Q: The target is an HTH arsR-type domain-containing protein from Bacillota.

Target sequence: MPKNETIDHEALIKSVSAALPPEETIDLMTNMLKTFGDKTRAKILYALFESELRVLDIASILNMSQSSVSHQLRALKEAKLVKNRKVGKEVIYSLADEHIIRIFRLVLEHVTESNYLK

Starting minibinder: MTLEEALELLADEGSEEAILAWEFYMSLKEQGLSTEQAEEEFEAFKKQFADDPEAVELARSVFERAKEALQ

The two are predicted to dock like this:
């Protein structure tokens, strides 16, 4: 058996198969990515990447109604991409955590490489 | 207790619905909307809860009380 000189694809298949996440985890990953891929939601995420904001601030920045922005933020919050908190009388939105901030930064850096901007 | 005070207390407890209701109420106060404009915003806000009739009714109750407070 030439084990040492060739790739053992049967063993590789077993190893990779065992490393796959459960279906529930894959569902969570794909739902997050689908939510992330919406143009309007990406603009909201960009605004929040720059600063914490109220709904009315985001609405003004993007020239959208308050209710349209609230709808988008609810979807983003359900997808764990943003969070909110009440500070005094204001409700402030931000990116959910450092992982989301790093993911967004990497996507932005990747798409601004010369390969994509040509 | 006023409606504003009740909404603020509920939002301080942190439930998502209470925070959204508070945000909606404060947005109406800040924007100074006419009754007609507030009705438009309420219809759009209601769509956020289209799958949950109890949430739609809560949002309606908040909107009606906020509209009264703006008079």
């Amino acid at each position: 058996m030439p084990k040492n000189e060739t790739i053992d694809h049967e063993a590789l298949i077993k190893s990779v198969s065992a490393a796959l996440p459960p279906e529930e985890t894959i569902d969570l990953m794909t739902n997050m990515l689908k939510t992330f891929g919406d143009k309007t939601r990406a603009k909201i995420l960009y605004a929040l990447f720059e600063s914490e904001l109220r709904v009315l601030d985001i609405a003004s920045i993007l020239n959208m109604s308050q209710s349209s922005v609230s709808h988008q933020l609810r979807a983003l919050k359900e997808a764990k991409l943003v969070k909110n908190r009440k500070v005094g009388k204001e409700v402030i939105y931000s990116l959910a955590d450092e992982h989301i901030i790093r993911i967004f930064r990497l996507v932005l850096e990747h798409v601004t490489e010369s390969n994509y901007l040509k | 207790m006023t409606l504003e005070e009740a909404l603020e207390l509920l939002a301080d407890e942190g439930s998502e619905e209470a925070i959204l209701a508070w945000e909606f109420y404060m947005s109406l106060k800040e924007q100074g909307l006419s009754t007609e404009q507030a009705e438009e915003e309420f219809e759009a806000f209601k769509k956020q809860f289209a799958d949950d009739p109890e949430a739609v009714e809560l949002a309606r109750s908040v909107f009606e009380r906020a509209k009264e407070a703006l008079q």

All structures and binding effects here are computed predictions, not measurements.

What does I19→V do? The binder's I19, in helix 2, rests against the target's V91.

A: The model sees no real change in binding, so I19 stays. Valine still reaches V91, suggesting the extra carbon matters little.

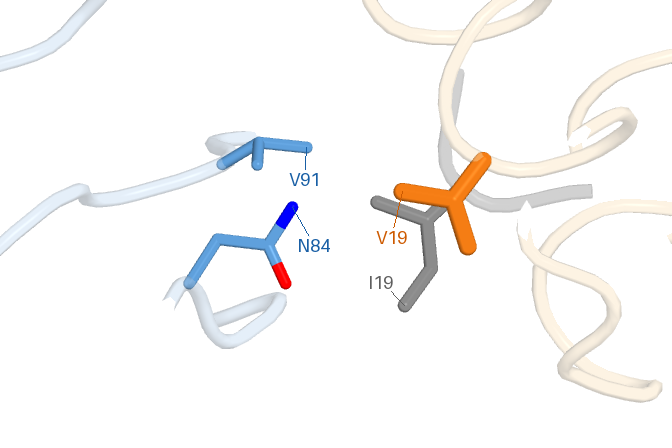
I19→V near target N84 and V91, with the old side chain gray, the new one orange and target residues blue. Dashes in these pictures mark polar contacts in a single prediction; the text counts only contacts that most of the models share.

Q: And A44→D? This helix 3 alanine only grazes target S67.

A: It is predicted to strengthen binding greatly and becomes the working design. Aspartate hydrogen-bonds to target S65, while binder F45 gains contact with target S67, and binder Q48 with target S68 and the H71 region. A short hydrogen-bond acceptor probably seats helix 3 against this serine-rich patch.

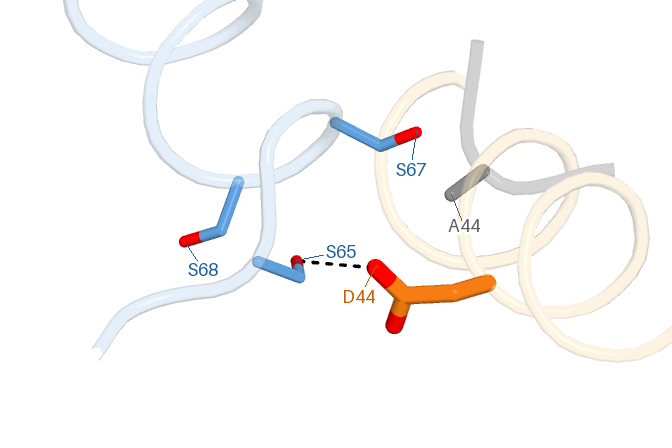
A44→D beside target S65, S67 and S68.

Q: What about S27→N + D51→T? S27, in helix 2, meets target L56 and Q66; D51, in a loop, has no consistent partner.

A: The pair ranks far lower, with no reliable binding arrangement. Asparagine may crowd a snug site, but either edit could be responsible.

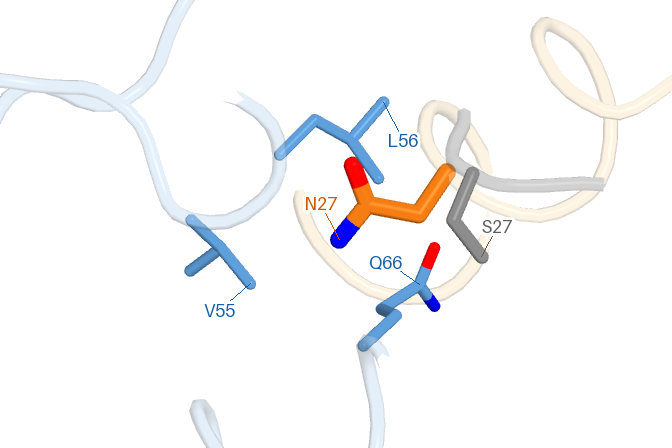
S27→N with target V55, L56 and Q66.

Q: Next is W22→D + F45→Q. W22, in helix 2, lies against target K86 and K89 and hydrogen-bonds to K89's backbone; F45 touches target S67.

A: This is much less likely to bind, by the model, which cannot place it confidently. Losing both aromatic rings plausibly removes too much packing surface.

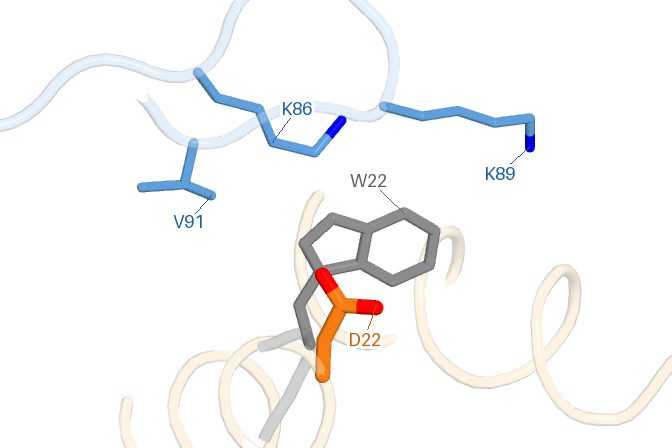
W22→D overlaid on the earlier pose, with target K86, K89 and V91.

Q: How does I19→D + Q48→S fare? I19 touches target V91, and helix 3's Q48 contacts target S67, S68 and H71.

A: It is predicted to destabilize the complex severely. D19 trades V91 for a salt bridge with target K77. S48 keeps S67 and a backbone hydrogen bond to H71 but otherwise packs less, and binder A11, D12 and W22 stop packing against target K86. The new bridge apparently cannot repay those losses.

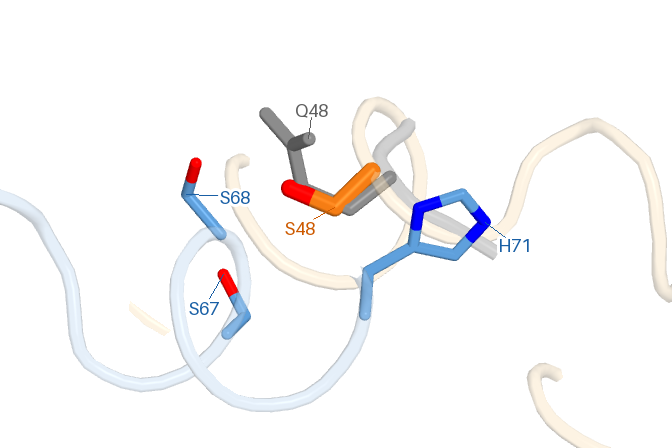
Q48→S near target S67, S68 and H71.

Q: And F49→L? This helix 3 ring sits against target S70, H71 and R74.

A: Predicted binding weakens sharply, and no dependable pose emerges. Leucine is also hydrophobic, so the site probably favors a broad, flat ring beside histidine and arginine.

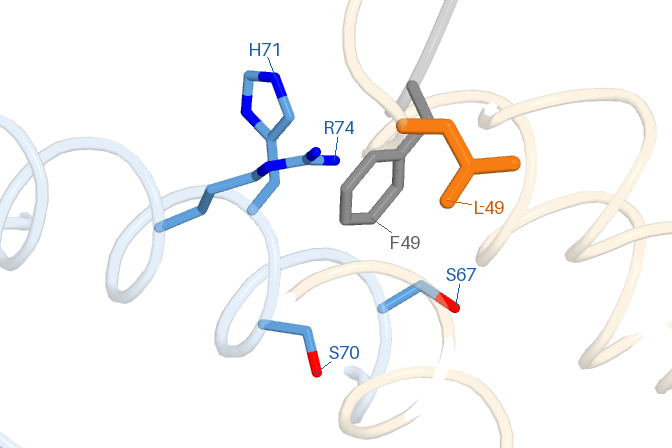
F49→L overlaid on the earlier pose, with target S70, H71 and R74.

Q: What of W22→K, at the tryptophan against target K86 and K89?

A: It ranks far lower, with its placement uncertain. Tryptophan likely supplies a surface for the lysines' hydrocarbon stems and a donor for K89's backbone; another lysine removes the ring and may repel them.

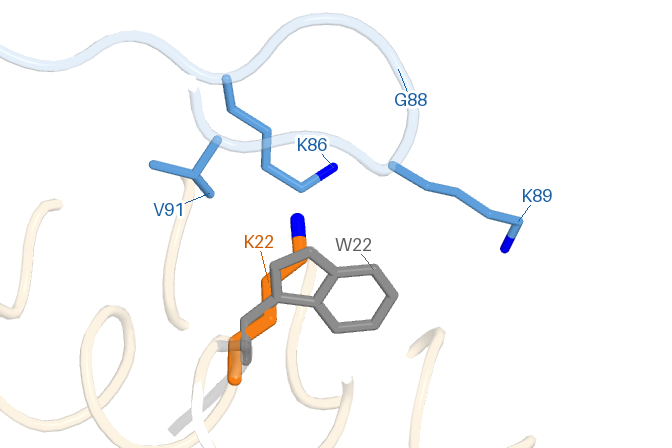
W22→K overlaid on the earlier pose, with target K86, K89 and V91.

Q: D44 hydrogen-bonds to target S65. What does D44→L do?

A: The model predicts it to be very harmful. Leucine merely brushes target S67, although binder E41 gains a hydrogen bond there. Neither alanine nor leucine can hydrogen-bond through its side chain, which may explain aspartate's advantage.

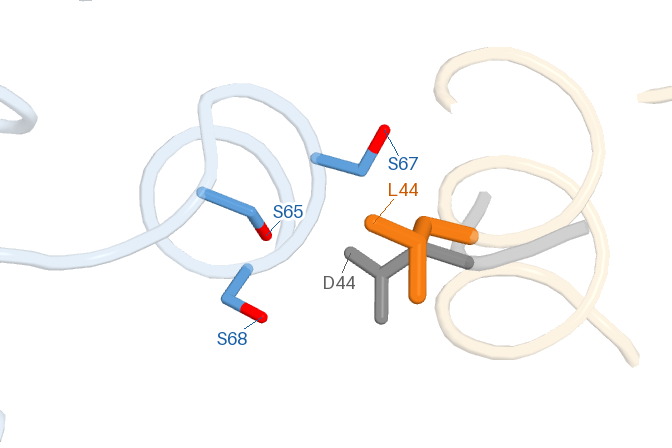
D44→L beside target S65, S67 and S68.

Q: Consider E30→Q + F49→M. E30, in helix 2, forms a salt bridge with target R54 and touches L56; F49 meets target S70, H71 and R74.

A: The candidate ranks lower. Q30 retains L56 but loses the bridge, while M49 retains S70 and H71 but loses R74. Either lost arginine contact could account for it.

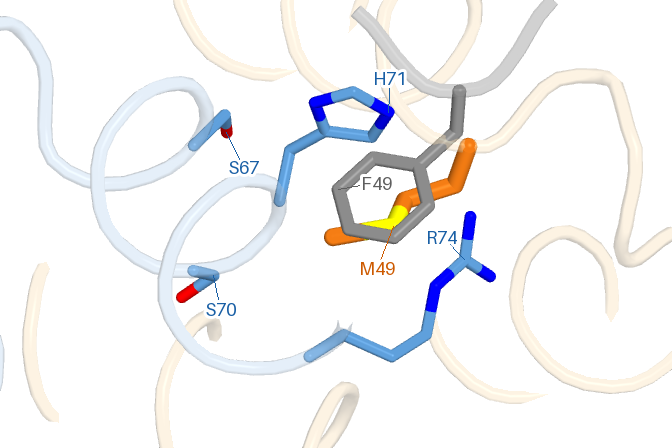
F49→M with target S70, H71 and R74.

Q: And E8→Q + D51→F? Helix 1's E8 forms salt bridges with target K86 and K89; D51 has no regular contact.

A: Binding is predicted to weaken greatly, and the model finds no convincing arrangement. Neutralizing E8 should reduce attraction to the lysines, though the loop edit may contribute.

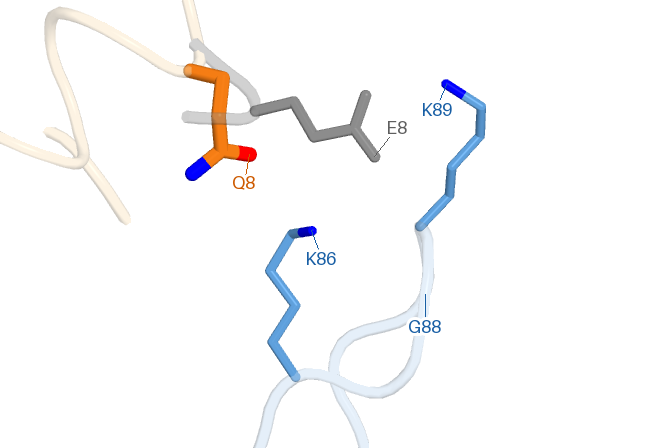
E8→Q overlaid on the earlier pose, with target K86, G88 and K89.

Q: What happens with E30→K + D51→L, replacing target R54's partner and that same loop aspartate?

A: It ranks far lower and lacks a trustworthy pose. Both edits remove negative charge from a binder facing a largely positive site, but their effects cannot be separated.

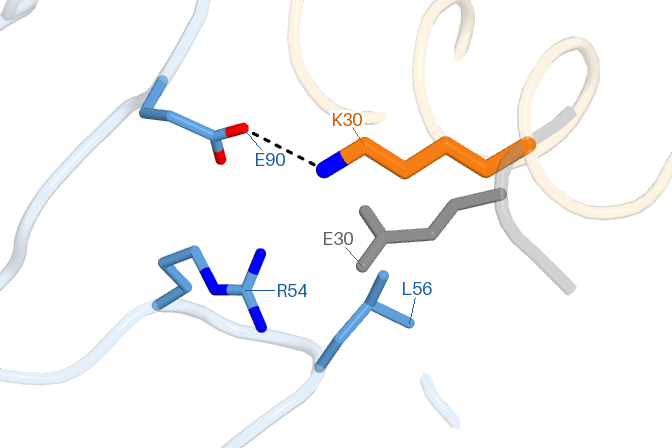
E30→K near target R54, L56 and E90.

Q: How about E8→Q + W22→Q? Both residues engage target K86 and K89.

A: A large destabilization is predicted, with no clear docking position. The lysines would lose both an acidic partner and an aromatic surface. Every W22 replacement so far fares badly, so E8's share is unclear.

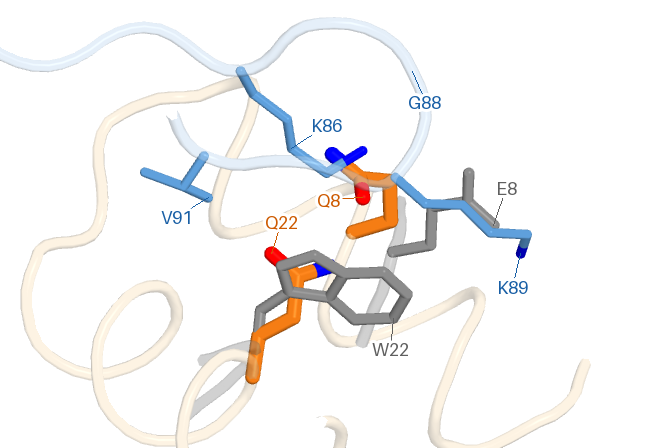
E8→Q + W22→Q overlaid on the earlier pose, with target K86, K89 and V91.

Q: And E30→R, at the glutamate touching target R54 and L56?

A: It is predicted to be harmless but no improvement, so E30 stays. Arginine sits near like-charged R54 yet forms a salt bridge with target E90, perhaps compensating; binder S27 loses target L56. The R54 bridge thus seems replaceable, raising suspicion of F49→M and D51→L in the earlier pairs.

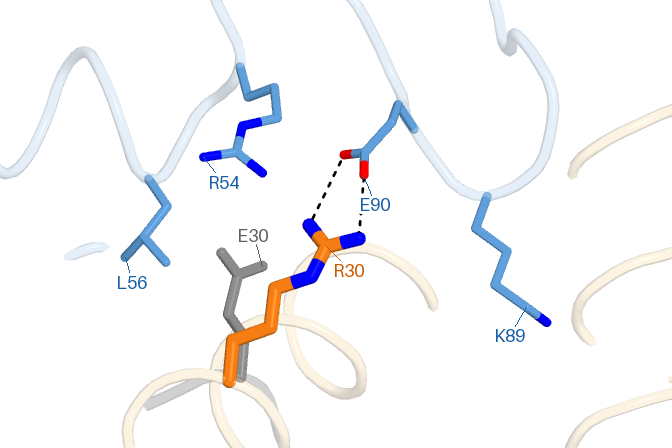
E30→R among target R54, L56, K89 and E90.

Q: F24, in helix 2, has only marginal contact with target Q66 and S67. What does F24→Q do?

A: The model makes it far less likely to bind and cannot settle on a pose. Such light contacts do not explain this; the ring may support the binder's own fold.

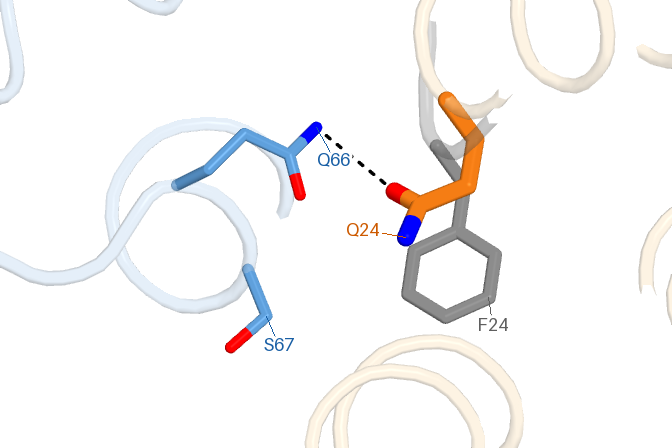
F24→Q near target Q66 and S67.

Q: What about A11→V + Q48→H? Helix 1's A11 touches target K86; Q48 contacts target S67, S68 and H71.

A: The pair is predicted to be helpful, and both edits enter the working design. V11 and H48 keep the same partners. Binder E8 now also packs against target K86, and binder E23 hydrogen-bonds to target S70, while binder I19 and E23 lose target V91. Valine's bulk or histidine's ring may improve the fit, but neither is tested alone.

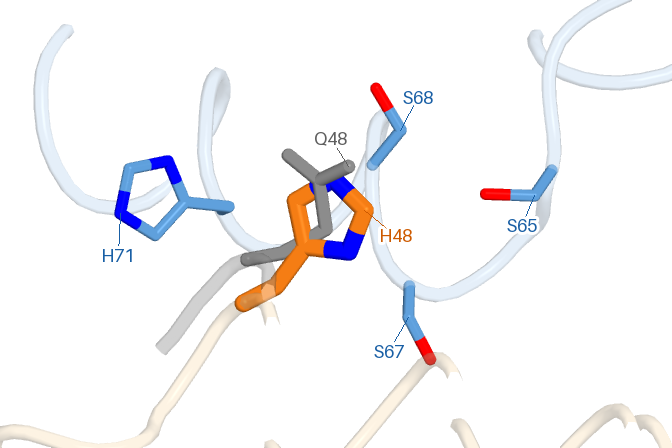
Q48→H with target S67, S68 and H71.

Q: And K67→A? This binder lysine, in helix 4, has no lasting target contact.

A: It ranks lower. Alanine has no steady contact either, so the interface offers no explanation.

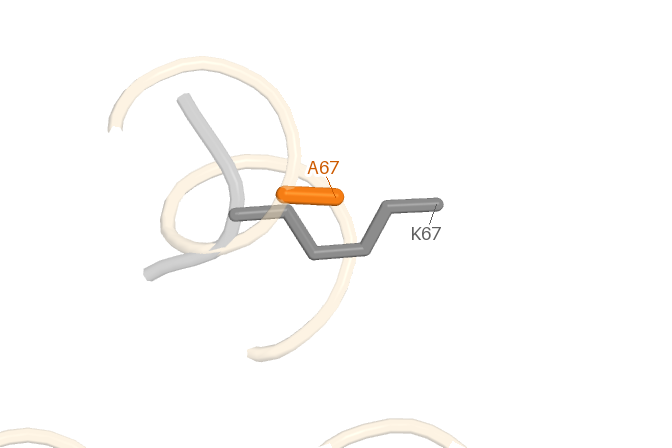
K67→A, with no target residue close enough to draw.

Q: What does M26→R + R65→E do? M26, in helix 2, skims target K89; the binder's R65, in helix 4, has no consistent partner.

A: Predicted binding is essentially unchanged, and neither edit is kept. R26 packs against K89 and forms a salt bridge with target E90, binder E8 gains packing on K89, and E65 remains unengaged. An exposed bridge may barely repay the cost of shedding water.

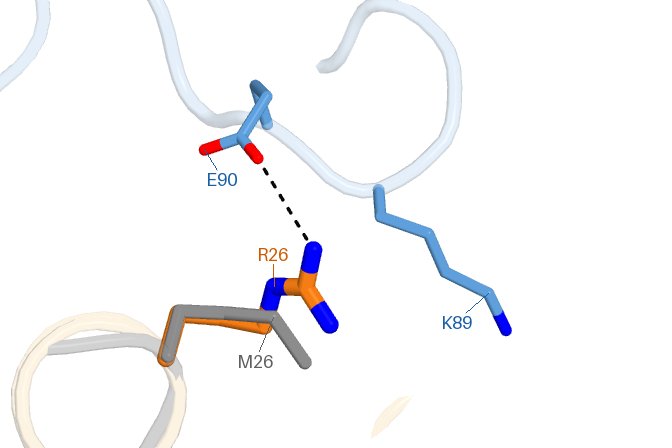
M26→R beside target K89 and E90.

Q: And E23→K? This helix 2 glutamate lies against target V55 and Y93 and hydrogen-bonds to S70 and Y93.

A: It is predicted to weaken binding drastically, leaving no credible pose. Glutamate can accept hydrogen bonds from both hydroxyls, whereas lysine cannot, which is the likely reason.

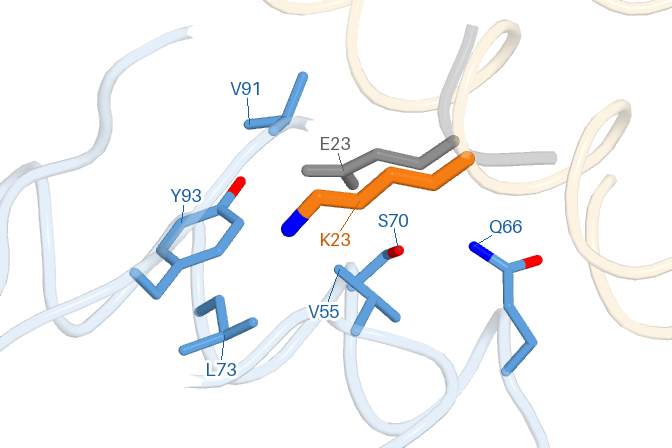
E23→K overlaid on the earlier pose, with target V55, S70 and Y93.

Q: Which design is best overall?

A: The one carrying A11→V + A44→D + Q48→H, which ranks far above the start and has a confidently predicted interface.

Final sequence: MTLEEALELLVDEGSEEAILAWEFYMSLKEQGLSTEQAEEEFEDFKKHFADDPEAVELARSVFERAKEALQ

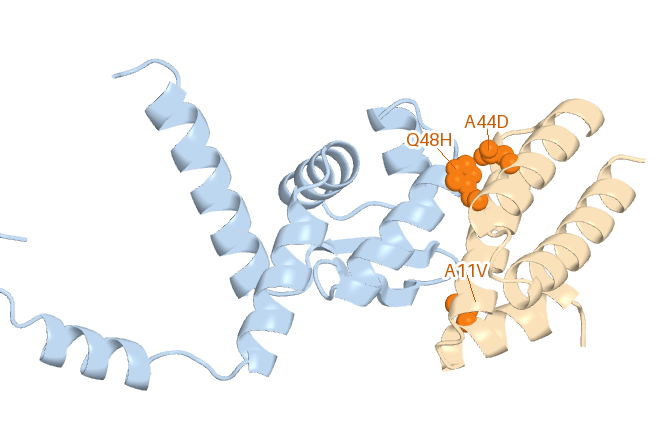
The final complex, with the target pale blue, the binder pale orange and changed side chains as orange spheres.

Q: What does this target want from a binder?

A: The predictions favor aromatic rings against its basic side chains: binder W22 against target K86 and K89, and binder F49 against target H71 and R74. They also favor well-placed acceptors, with binder D44 at target S65 and binder E23 at target S70 and Y93.

Acids surround these anchors in the final model. Binder E4, E8 and D12 face target K86 and K89, binder E16 meets target K77, and binder D51 and D52 now pair with target R74, though none is tested alone. Binder V11 and H48 are favored together, while I19 tolerates valine and E30 tolerates arginine.

The predictions argue against removing the anchoring rings, making position 44 hydrophobic, or putting lysine at 22 or 23. Even the binder's F24 and K67 seem worth keeping, despite little or no target contact.